# Substitutions in a minibinder against CzrA

The target was the bacterial HTH-type transcriptional repressor CzrA.

Target sequence: MKKEECCDHTNEVERVKKDIVCDETLYDVAELFKAFADTTRIKIISVLKDDELCVGAISELVNVSQSAVSHQLRALRNAKIVKSRREGKQIYYLLDDEHIKKIFDMGLEHIVKG

Starting minibinder sequence: GIEEALEVIRELAEQGLVDEAVDVVFKAYPSADTAEDALAAFEFFRQLAEEGYFDPEEAADHQWVIDDNIEALREVIAEQQ

A model of the two together, with the target as the first chain:
């Protein structure tokens, strides 16, 4: 037996269908956010937000061992959240691009409602 | 010095303690007298990982950072010559 709908949503559905992001892209977006979903990784992103830092400096600021930083930097690099730059004998880590900074800033703004 | 740090890294590798060995490598770096001594610590860790002293997946977590430092130190040494 067929139920009648209380509202006609056909126009909304057709409008939304024209602009739907494909499932493959949405999967990649979900994978990006999964990489952010870790307290230690978020702390590392926050200290790299406006600075380029070596492993030792990150370790001190985040208050975890340098091996723990090294673990997290690999994960963040694989997710294309951070990259490295060499200057002399030091390796500095930094956010991969401005989009990563904007994502973090928007997340922080949402939490603090500033 | 560097000889003492390498001995500690070896002892930790014999116990399979990868994170502890990496911590010793990074602590030895600021106190190294030369770029060659710093490089020796990083290269020794990588050699021990290749020889199977550590769990391969755990050692691989550090590979990018270790390799970056090896490349930077090799370039510094080459520029000094």
């Amino acid at each position: 037996m067929k139920k009648e709908e209380c509202c006609d949503h056909t126009n909304e559905v057709e409008r939304v269908k024209k602009d739907i992001v494909c499932d493959e892209t949405l999967y990649d977006v979900a994978e990006l956010f999964k990489a952010f979903a870790d307290t230690t990784r978020i702390k590392i992103i926050s200290v790299l937000k406006d600075d380029e830092l070596c492993v030792g400096a990150i370790s001190e600021l985040v208050n975890v061992s340098q091996s723990a930083v090294s673990h997290q930097l690999r994960a963040l690099r694989n997710a294309k959240i951070v990259k490295s730059r060499r200057e002399g004998k030091q390796i500095y880590y930094l956010l991969d691009d401005e989009h990563i900074k904007k994502i973090f800033d928007m997340g922080l703004e949402h939490i603090v409602k500033g | 010095g560097i000889e003492e740090a390498l001995e500690v890294i070896r002892e930790l590798a014999e116990q399979g303690l990868v994170d502890e060995a990496v911590d010793v490598v990074f602590k030895a770096y600021p106190s190294a007298d030369t770029a060659e001594d710093a490089l020796a610590a990083f290269e020794f860790f990588r050699q021990l990982a290749e020889e199977g002293y550590f769990d391969p997946e755990e050692a691989a977590d550090h590979q990018w950072v270790i390799d970056d430092n090896i490349e930077a130190l090799r370039e510094v040494i080459a520029e000094q010559q």

All complexes were modelled, and every effect on binding was predicted from those models rather than measured.

## Along binder helix 4

The first mutant changed binder alanine 72 to leucine, and predicted affinity stayed about the same. Ala72 lay against target Arg86 and Ile91. Leucine reached target Lys89 and Gln90 as well, but binder Val76 lost its contact with target Gly88. The gain and loss may have offset each other, and the starting sequence remained the working design.

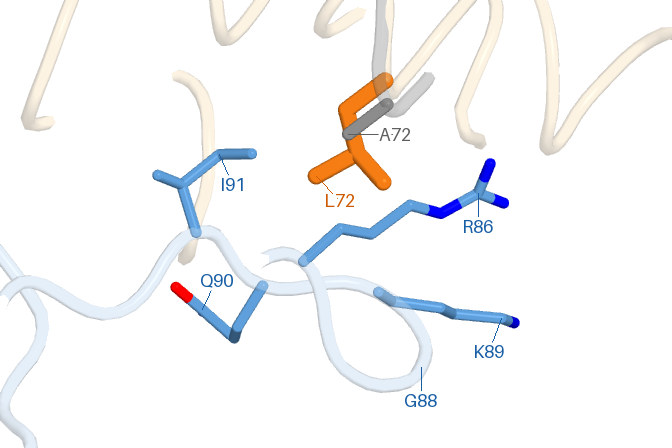
Alanine 72 to leucine, with the old side chain in gray, the new one in orange, and target Arg86, Gly88, Lys89, Gln90 and Ile91 in blue. Throughout, dashed lines are the polar contacts of just the one model drawn; the text counts only contacts that most of the models share.

Changing aspartate 61 to glutamine also left predicted binding essentially unaltered. Asp61 formed a hydrogen bond with target His71 and a salt bridge with target Arg74, whereas glutamine only rested against His71. Binder Asp19 and His62 also lost their hydrogen bonds to that histidine. These polar links apparently contributed little net benefit, perhaps because water competes for the same groups. Asp61 was kept.

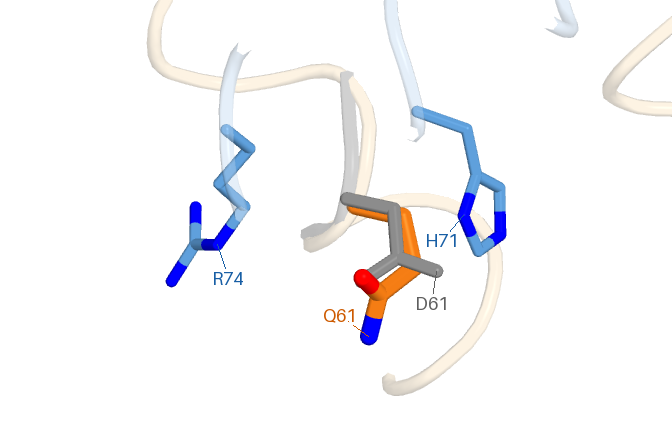
Aspartate 61 to glutamine, beside target His71 and Arg74.

The substitution of glutamate 57 to lysine had no appreciable effect on predicted affinity and was not adopted. Neither side chain made a lasting contact with the target, which probably explained why the charge could be reversed.

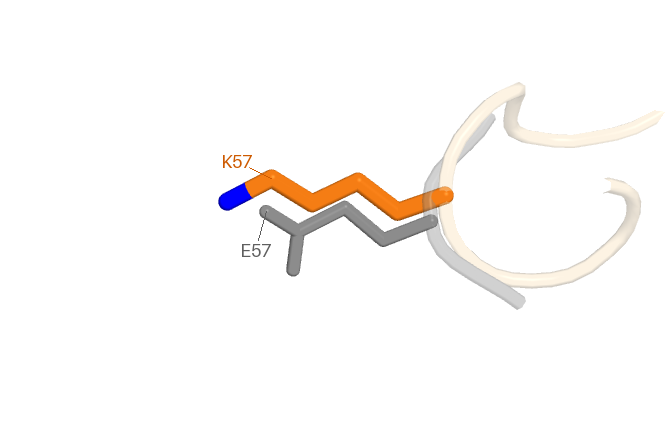
Glutamate 57 to lysine, with no target residue near enough to be drawn.

## Nonpolar surfaces facing binder helices 2 and 4

One mutant combined aspartate 19 to valine, phenylalanine 26 to histidine and leucine 73 to glycine, and was predicted to impair binding severely. In the working design, Asp19 touched target Ser67 and hydrogen-bonded to His71, Phe26 covered target Val55 and Gln66, and binder Leu73 met target Lys89. The mutant could not be placed reliably on the target and was discarded. A more polar ring beside Val55 or a helix-weakening glycine could have contributed, but the individual effects were not separated.

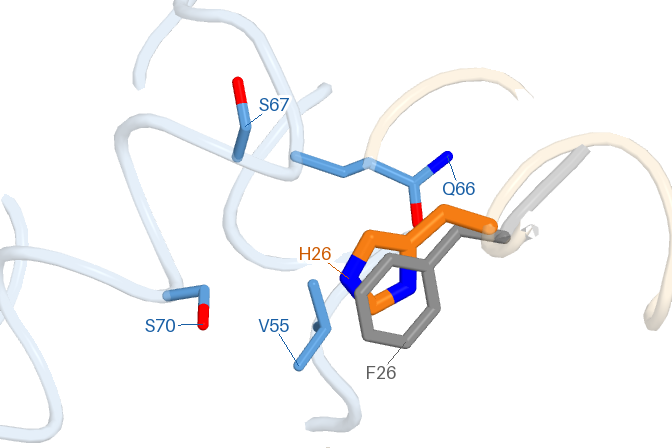
Phenylalanine 26 to histidine, with the mutant overlaid on the earlier design's pose near target Val55, Gln66, Ser67 and Ser70.

Changing valine 65 to asparagine was expected to reduce affinity. Val65 sat against Ser70 and Leu73 of a target helix, and with asparagine the binding arrangement became uncertain. A polar amide would plausibly be costly to bury beside a leucine, and Val65 was retained.

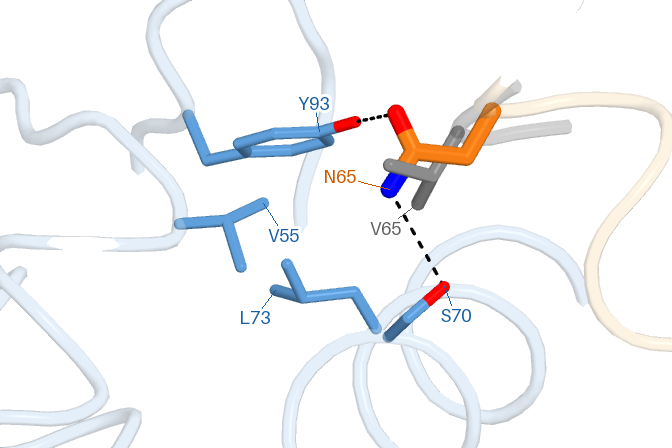
Valine 65 to asparagine, among target Val55, Ser70, Leu73 and Tyr93.

With the substitution of aspartate 68 to leucine, predicted affinity rose sharply. Asp68 had hydrogen-bonded to target Ser84 while lying against Ile91. Leucine gave up that bond and contacted both Ile91 and Tyr93 on the target's strands. Elsewhere, binder Ala72 gained contact with target Lys89, and binder Trp64 lost contact with target Val82 and Lys83. The largely nonpolar Ile91 and Tyr93 surface probably suited a hydrocarbon better than a carboxylate, which must shed bound water to approach it. This mutant became the working design.

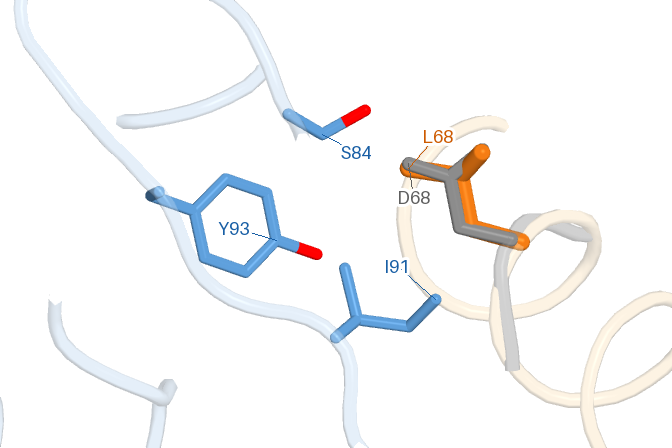
Aspartate 68 to leucine, facing target Ser84, Ile91 and Tyr93.

At the same position, leucine 68 to alanine was predicted to impair binding. Alanine still touched target Ile91 but fell short of Tyr93, although binder Trp64 regained target Val82. This suggested that leucine's bulk mattered in addition to its lack of charge, and Leu68 stayed.

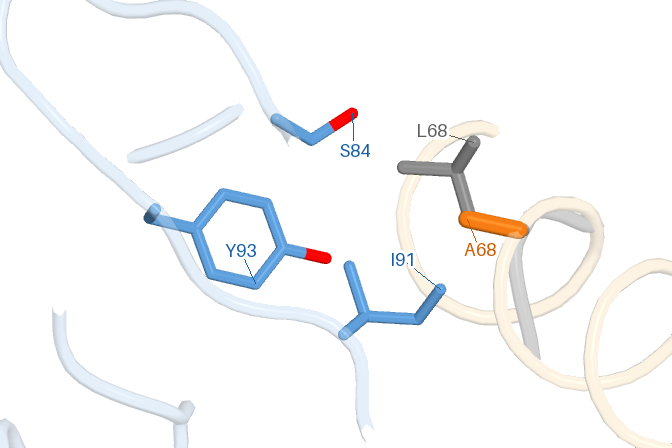
Leucine 68 to alanine, facing target Ser84, Ile91 and Tyr93.

## Around target Ser67, Ser70 and His71

When valine 22 to alanine, aspartate 61 to phenylalanine and asparagine 69 to serine were introduced together, predicted affinity fell steeply. Ala22 only grazed target Ser67, against which valine had packed. Phe61 lay against target His71 without the aspartate's hydrogen bond, and Ser69, like Asn69, had only marginal contact with the target. Binder Phe26 gained contacts with target Ser67 and Ser70, while binder His62 lost its packing against His71. Poorer fit along this target helix was a possible cause, though no single substitution could be blamed. None was kept.

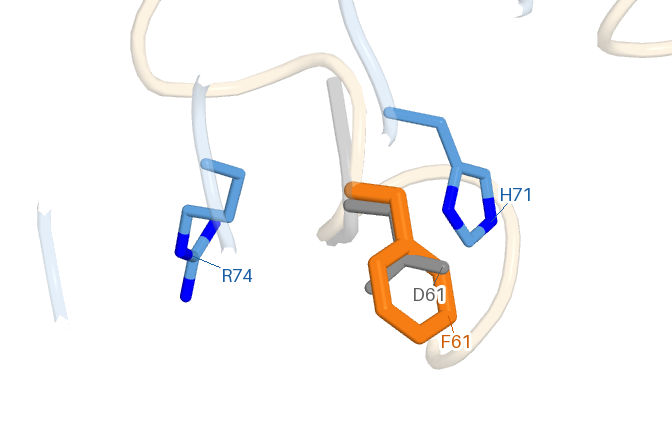
Aspartate 61 to phenylalanine, beside target His71 and Arg74.

The combination of tyrosine 29 to glutamine, histidine 62 to leucine and tryptophan 64 to leucine was expected to reduce affinity greatly. Tyr29 had hydrogen-bonded to the backbone of target Lys89, and His62 to target Ser70 and His71. Trp64 had spanned target Leu73, Arg74, Arg77, Ser84 and Tyr93, bridging helix and strands with its broad ring. No dependable complex emerged for the mutant, and it was rejected. Removing all three rings presumably cost both packing surface and polar bonds.

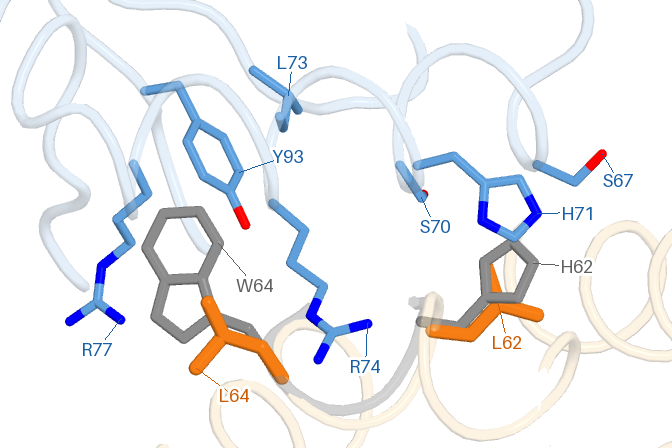
Tryptophan 64 to leucine and histidine 62 to leucine, with target Ser67, Ser70, His71, Leu73, Arg74, Arg77 and Tyr93.

The single substitution of histidine 62 to tyrosine was predicted to impair binding strongly. Tyrosine lay against target Ser67, Ser70 and His71 but did not reproduce the histidine's hydrogen bonds to Ser70 and His71. Binder Asp19 also lost its contact with Ser67 and its bond to His71, and binder Val65 separated from target Leu73. The site seemed to need a compact ring with well-placed polar atoms, and the longer phenol may have displaced its neighbours. His62 was retained.

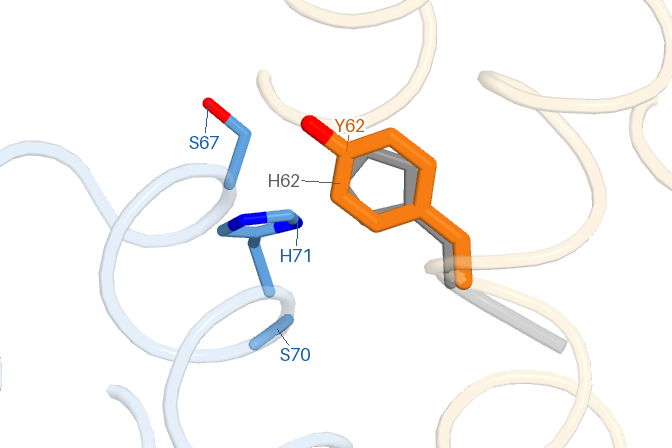
Histidine 62 to tyrosine, against target Ser67, Ser70 and His71.

A mutant carrying histidine 62 to phenylalanine, tryptophan 64 to phenylalanine and leucine 68 to glutamate showed a large fall in predicted affinity. Its position on the target was too uncertain for new contacts to be assigned. Phe62 lacked the polar atoms that had bonded target Ser70 and His71, Phe64 offered less surface than tryptophan, and Glu68 returned a charge to the position facing target Ile91 and Tyr93. Earlier single mutants made the changes at 62 and 68 plausible causes, but the share of each remained unknown. The working design was unchanged.

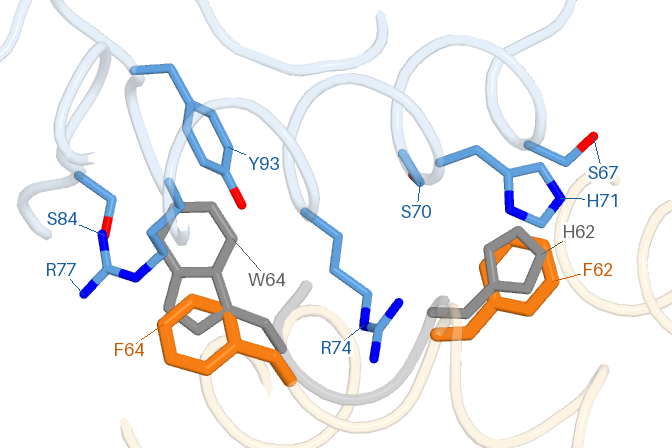
Tryptophan 64 to phenylalanine and histidine 62 to phenylalanine, with target Ser67, Ser70, His71, Arg74, Arg77, Ser84 and Tyr93.

## The target strands and loop around Lys89

Changing asparagine 69 to glutamine was expected to enhance affinity. Asn69 had only brushed target Lys89 and Ile91, whereas glutamine formed a hydrogen bond with the Lys89 backbone. Binder Tyr29 also picked up a contact with target Gln90. The extra methylene probably brought the same amide group within reach of the loop, and Gln69 joined Leu68 in the working design.

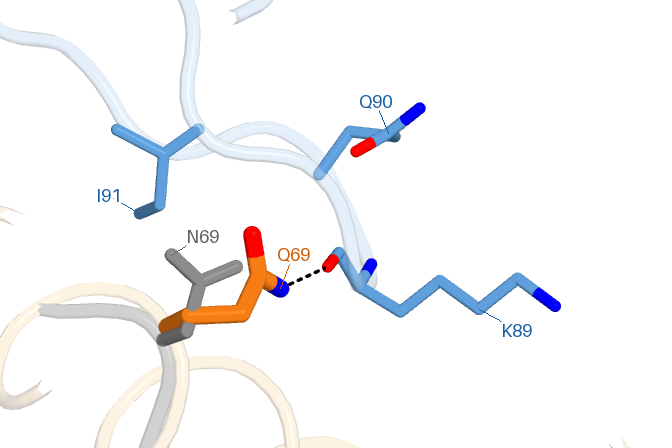
Asparagine 69 to glutamine, near target Lys89, Gln90 and Ile91.

After glutamate 75 was changed to arginine, predicted affinity held roughly steady. A salt bridge with target Arg86 gave way to a close approach of like charges, although the side chains still packed together. The contacts did not explain this tolerance, and Glu75 was kept.

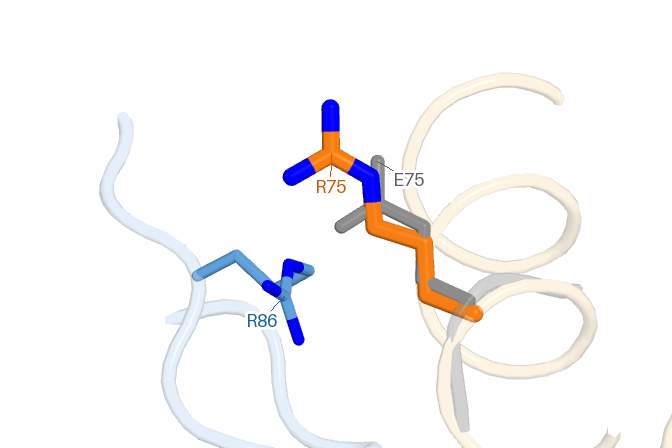
Glutamate 75 to arginine, next to target Arg86.

## The rim of the interface and the adjoining helix face

The substitution of alanine 60 to glutamate made little difference to predicted binding. Both residues only skimmed target Arg74, and the added negative charge formed no salt bridge. Ala60 remained.

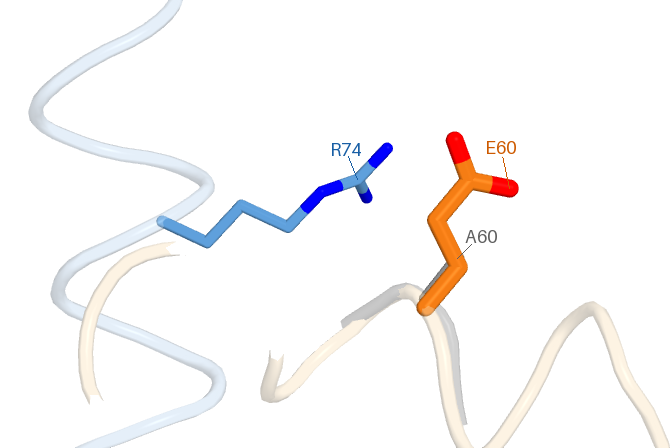
Alanine 60 to glutamate, near target Arg74.

On helix 2, lysine 27 to asparagine was likewise expected to leave affinity about where it was. Lysine had scarcely reached target Gln66, while asparagine hydrogen-bonded to it. Such a bond may merely have replaced bonds to water, and the substitution was not carried forward.

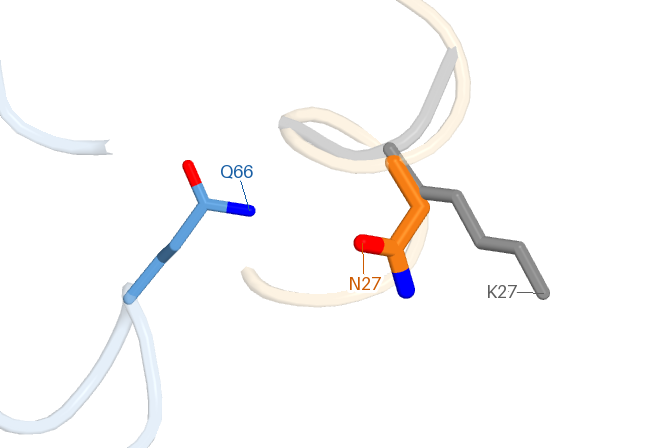
Lysine 27 to asparagine, beside target Gln66.

Tyrosine 29 to phenylalanine, aspartate 61 to asparagine and valine 76 to glutamate were together predicted to improve binding. Phe29 stayed against target Lys89 and Gln90, though it lost the tyrosine's hydrogen bonds to them. Asn61 kept the bond to target His71 but gave up the salt bridge with Arg74, a residue against which binder Trp64 gained packing. Glu76 preserved the contacts with target Gly88 and Lys89 and added a salt bridge with Arg86. An acidic residue plausibly suited this basic patch, but none of the substitutions was tested alone. All three entered the working design.

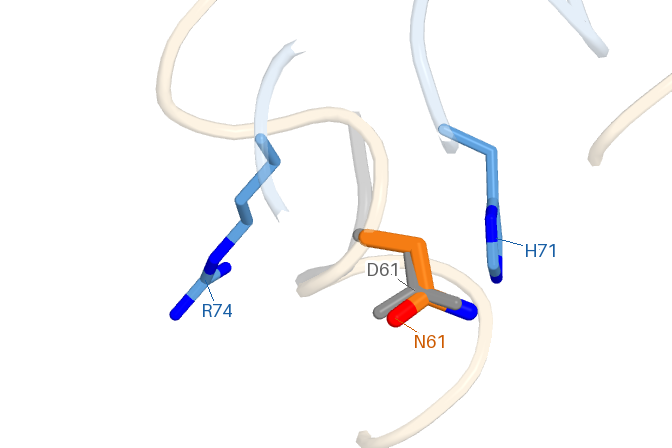
Aspartate 61 to asparagine, beside target His71 and Arg74.

With aspartate 19 to glutamine, valine 65 to lysine and glutamate 76 to aspartate, predicted affinity fell sharply. Asp19 had contacted target Ser67, Val65 had contacted target Ser70 and Leu73, and Glu76 had paired with target Arg86. The mutant yielded no trustworthy binding geometry and was set aside. A long, charged lysine at position 65 was a reasonable suspect, given the earlier result with asparagine, although the other substitutions could also have contributed.

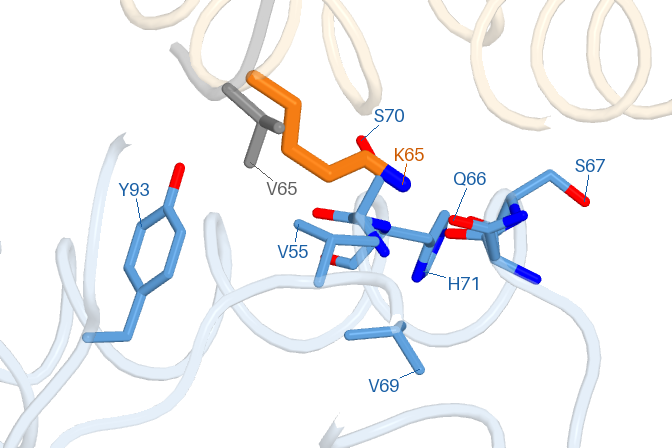
Valine 65 to lysine, with the mutant overlaid on the earlier design's pose among target Val55, Gln66, Ser67, Val69, Ser70, His71 and Tyr93.

Alanine 60 to glutamate was tested again in the updated working design, and predicted affinity was essentially unchanged. Ala60 now made a backbone hydrogen bond to target Arg74. Glutamate kept that bond and added packing and a salt bridge with the arginine, while binder Val65 gained contact with target Tyr93. As with Gln61 earlier, the result suggested that charge pairing with Arg74 was worth little. The substitution was not adopted.

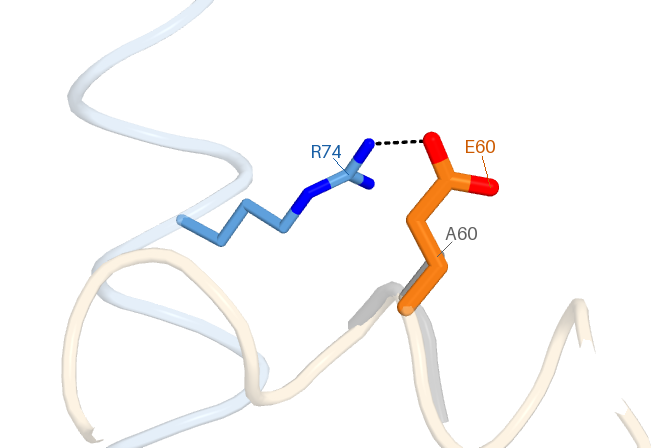
Alanine 60 to glutamate, shown with target Arg74.

## The interface as a whole

The best design overall carried five substitutions: tyrosine 29 to phenylalanine, aspartate 61 to asparagine, aspartate 68 to leucine, asparagine 69 to glutamine and valine 76 to glutamate. Its predicted binding was far better than that of the starting design, and its interface was modelled with confidence.

Final sequence: GIEEALEVIRELAEQGLVDEAVDVVFKAFPSADTAEDALAAFEFFRQLAEEGYFDPEEAANHQWVIDLQIEALREEIAEQQ

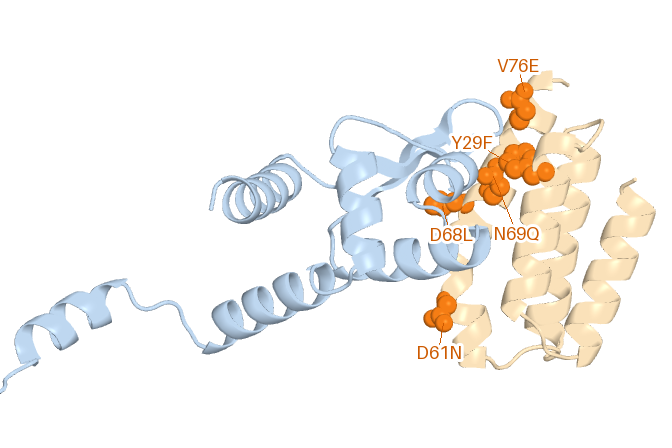
The whole final complex, with the target in pale blue, the binder in pale orange and the side chains that differ from the start as orange spheres.

The predictions favored a nonpolar centre on binder helix 4. The clearest preference was for leucine at 68, over target Ile91 and near Tyr93, where both aspartate and the smaller alanine fared worse. Valine at 65 suited target Ser70 and Leu73 better than asparagine did. Binder Trp64 bridged the target's helix and strands, and Phe26 covered target Val55 and Gln66. Large aromatic rings appeared suitable at both positions, although they were replaced only in combined mutants.

Around this centre, the models favored polar side chains of the appropriate size: a compact histidine at 62 to bond with target Ser70, and a glutamine at 69 long enough to reach the backbone of target Lys89. Binder Asp19, Val22 and Asp23 gathered around target Ser67, but their separate contributions were untested. Phe29 against the target loop, Asn61 at target His71 and Glu76 near target Arg86 were favored as a set, with binder Glu75 and Glu79 also pairing with that arginine.

The predictions argued against polar or charged residues at binder positions 65 and 68, against shrinking Leu68, and against replacing His62 with a bulkier ring that lost its hydrogen bonds. Charge changes at 57, 60 and 75, an added hydrogen bond at 27 and extra bulk at 72 brought no clear predicted gain, so a new contact was not in itself a sign of a better design.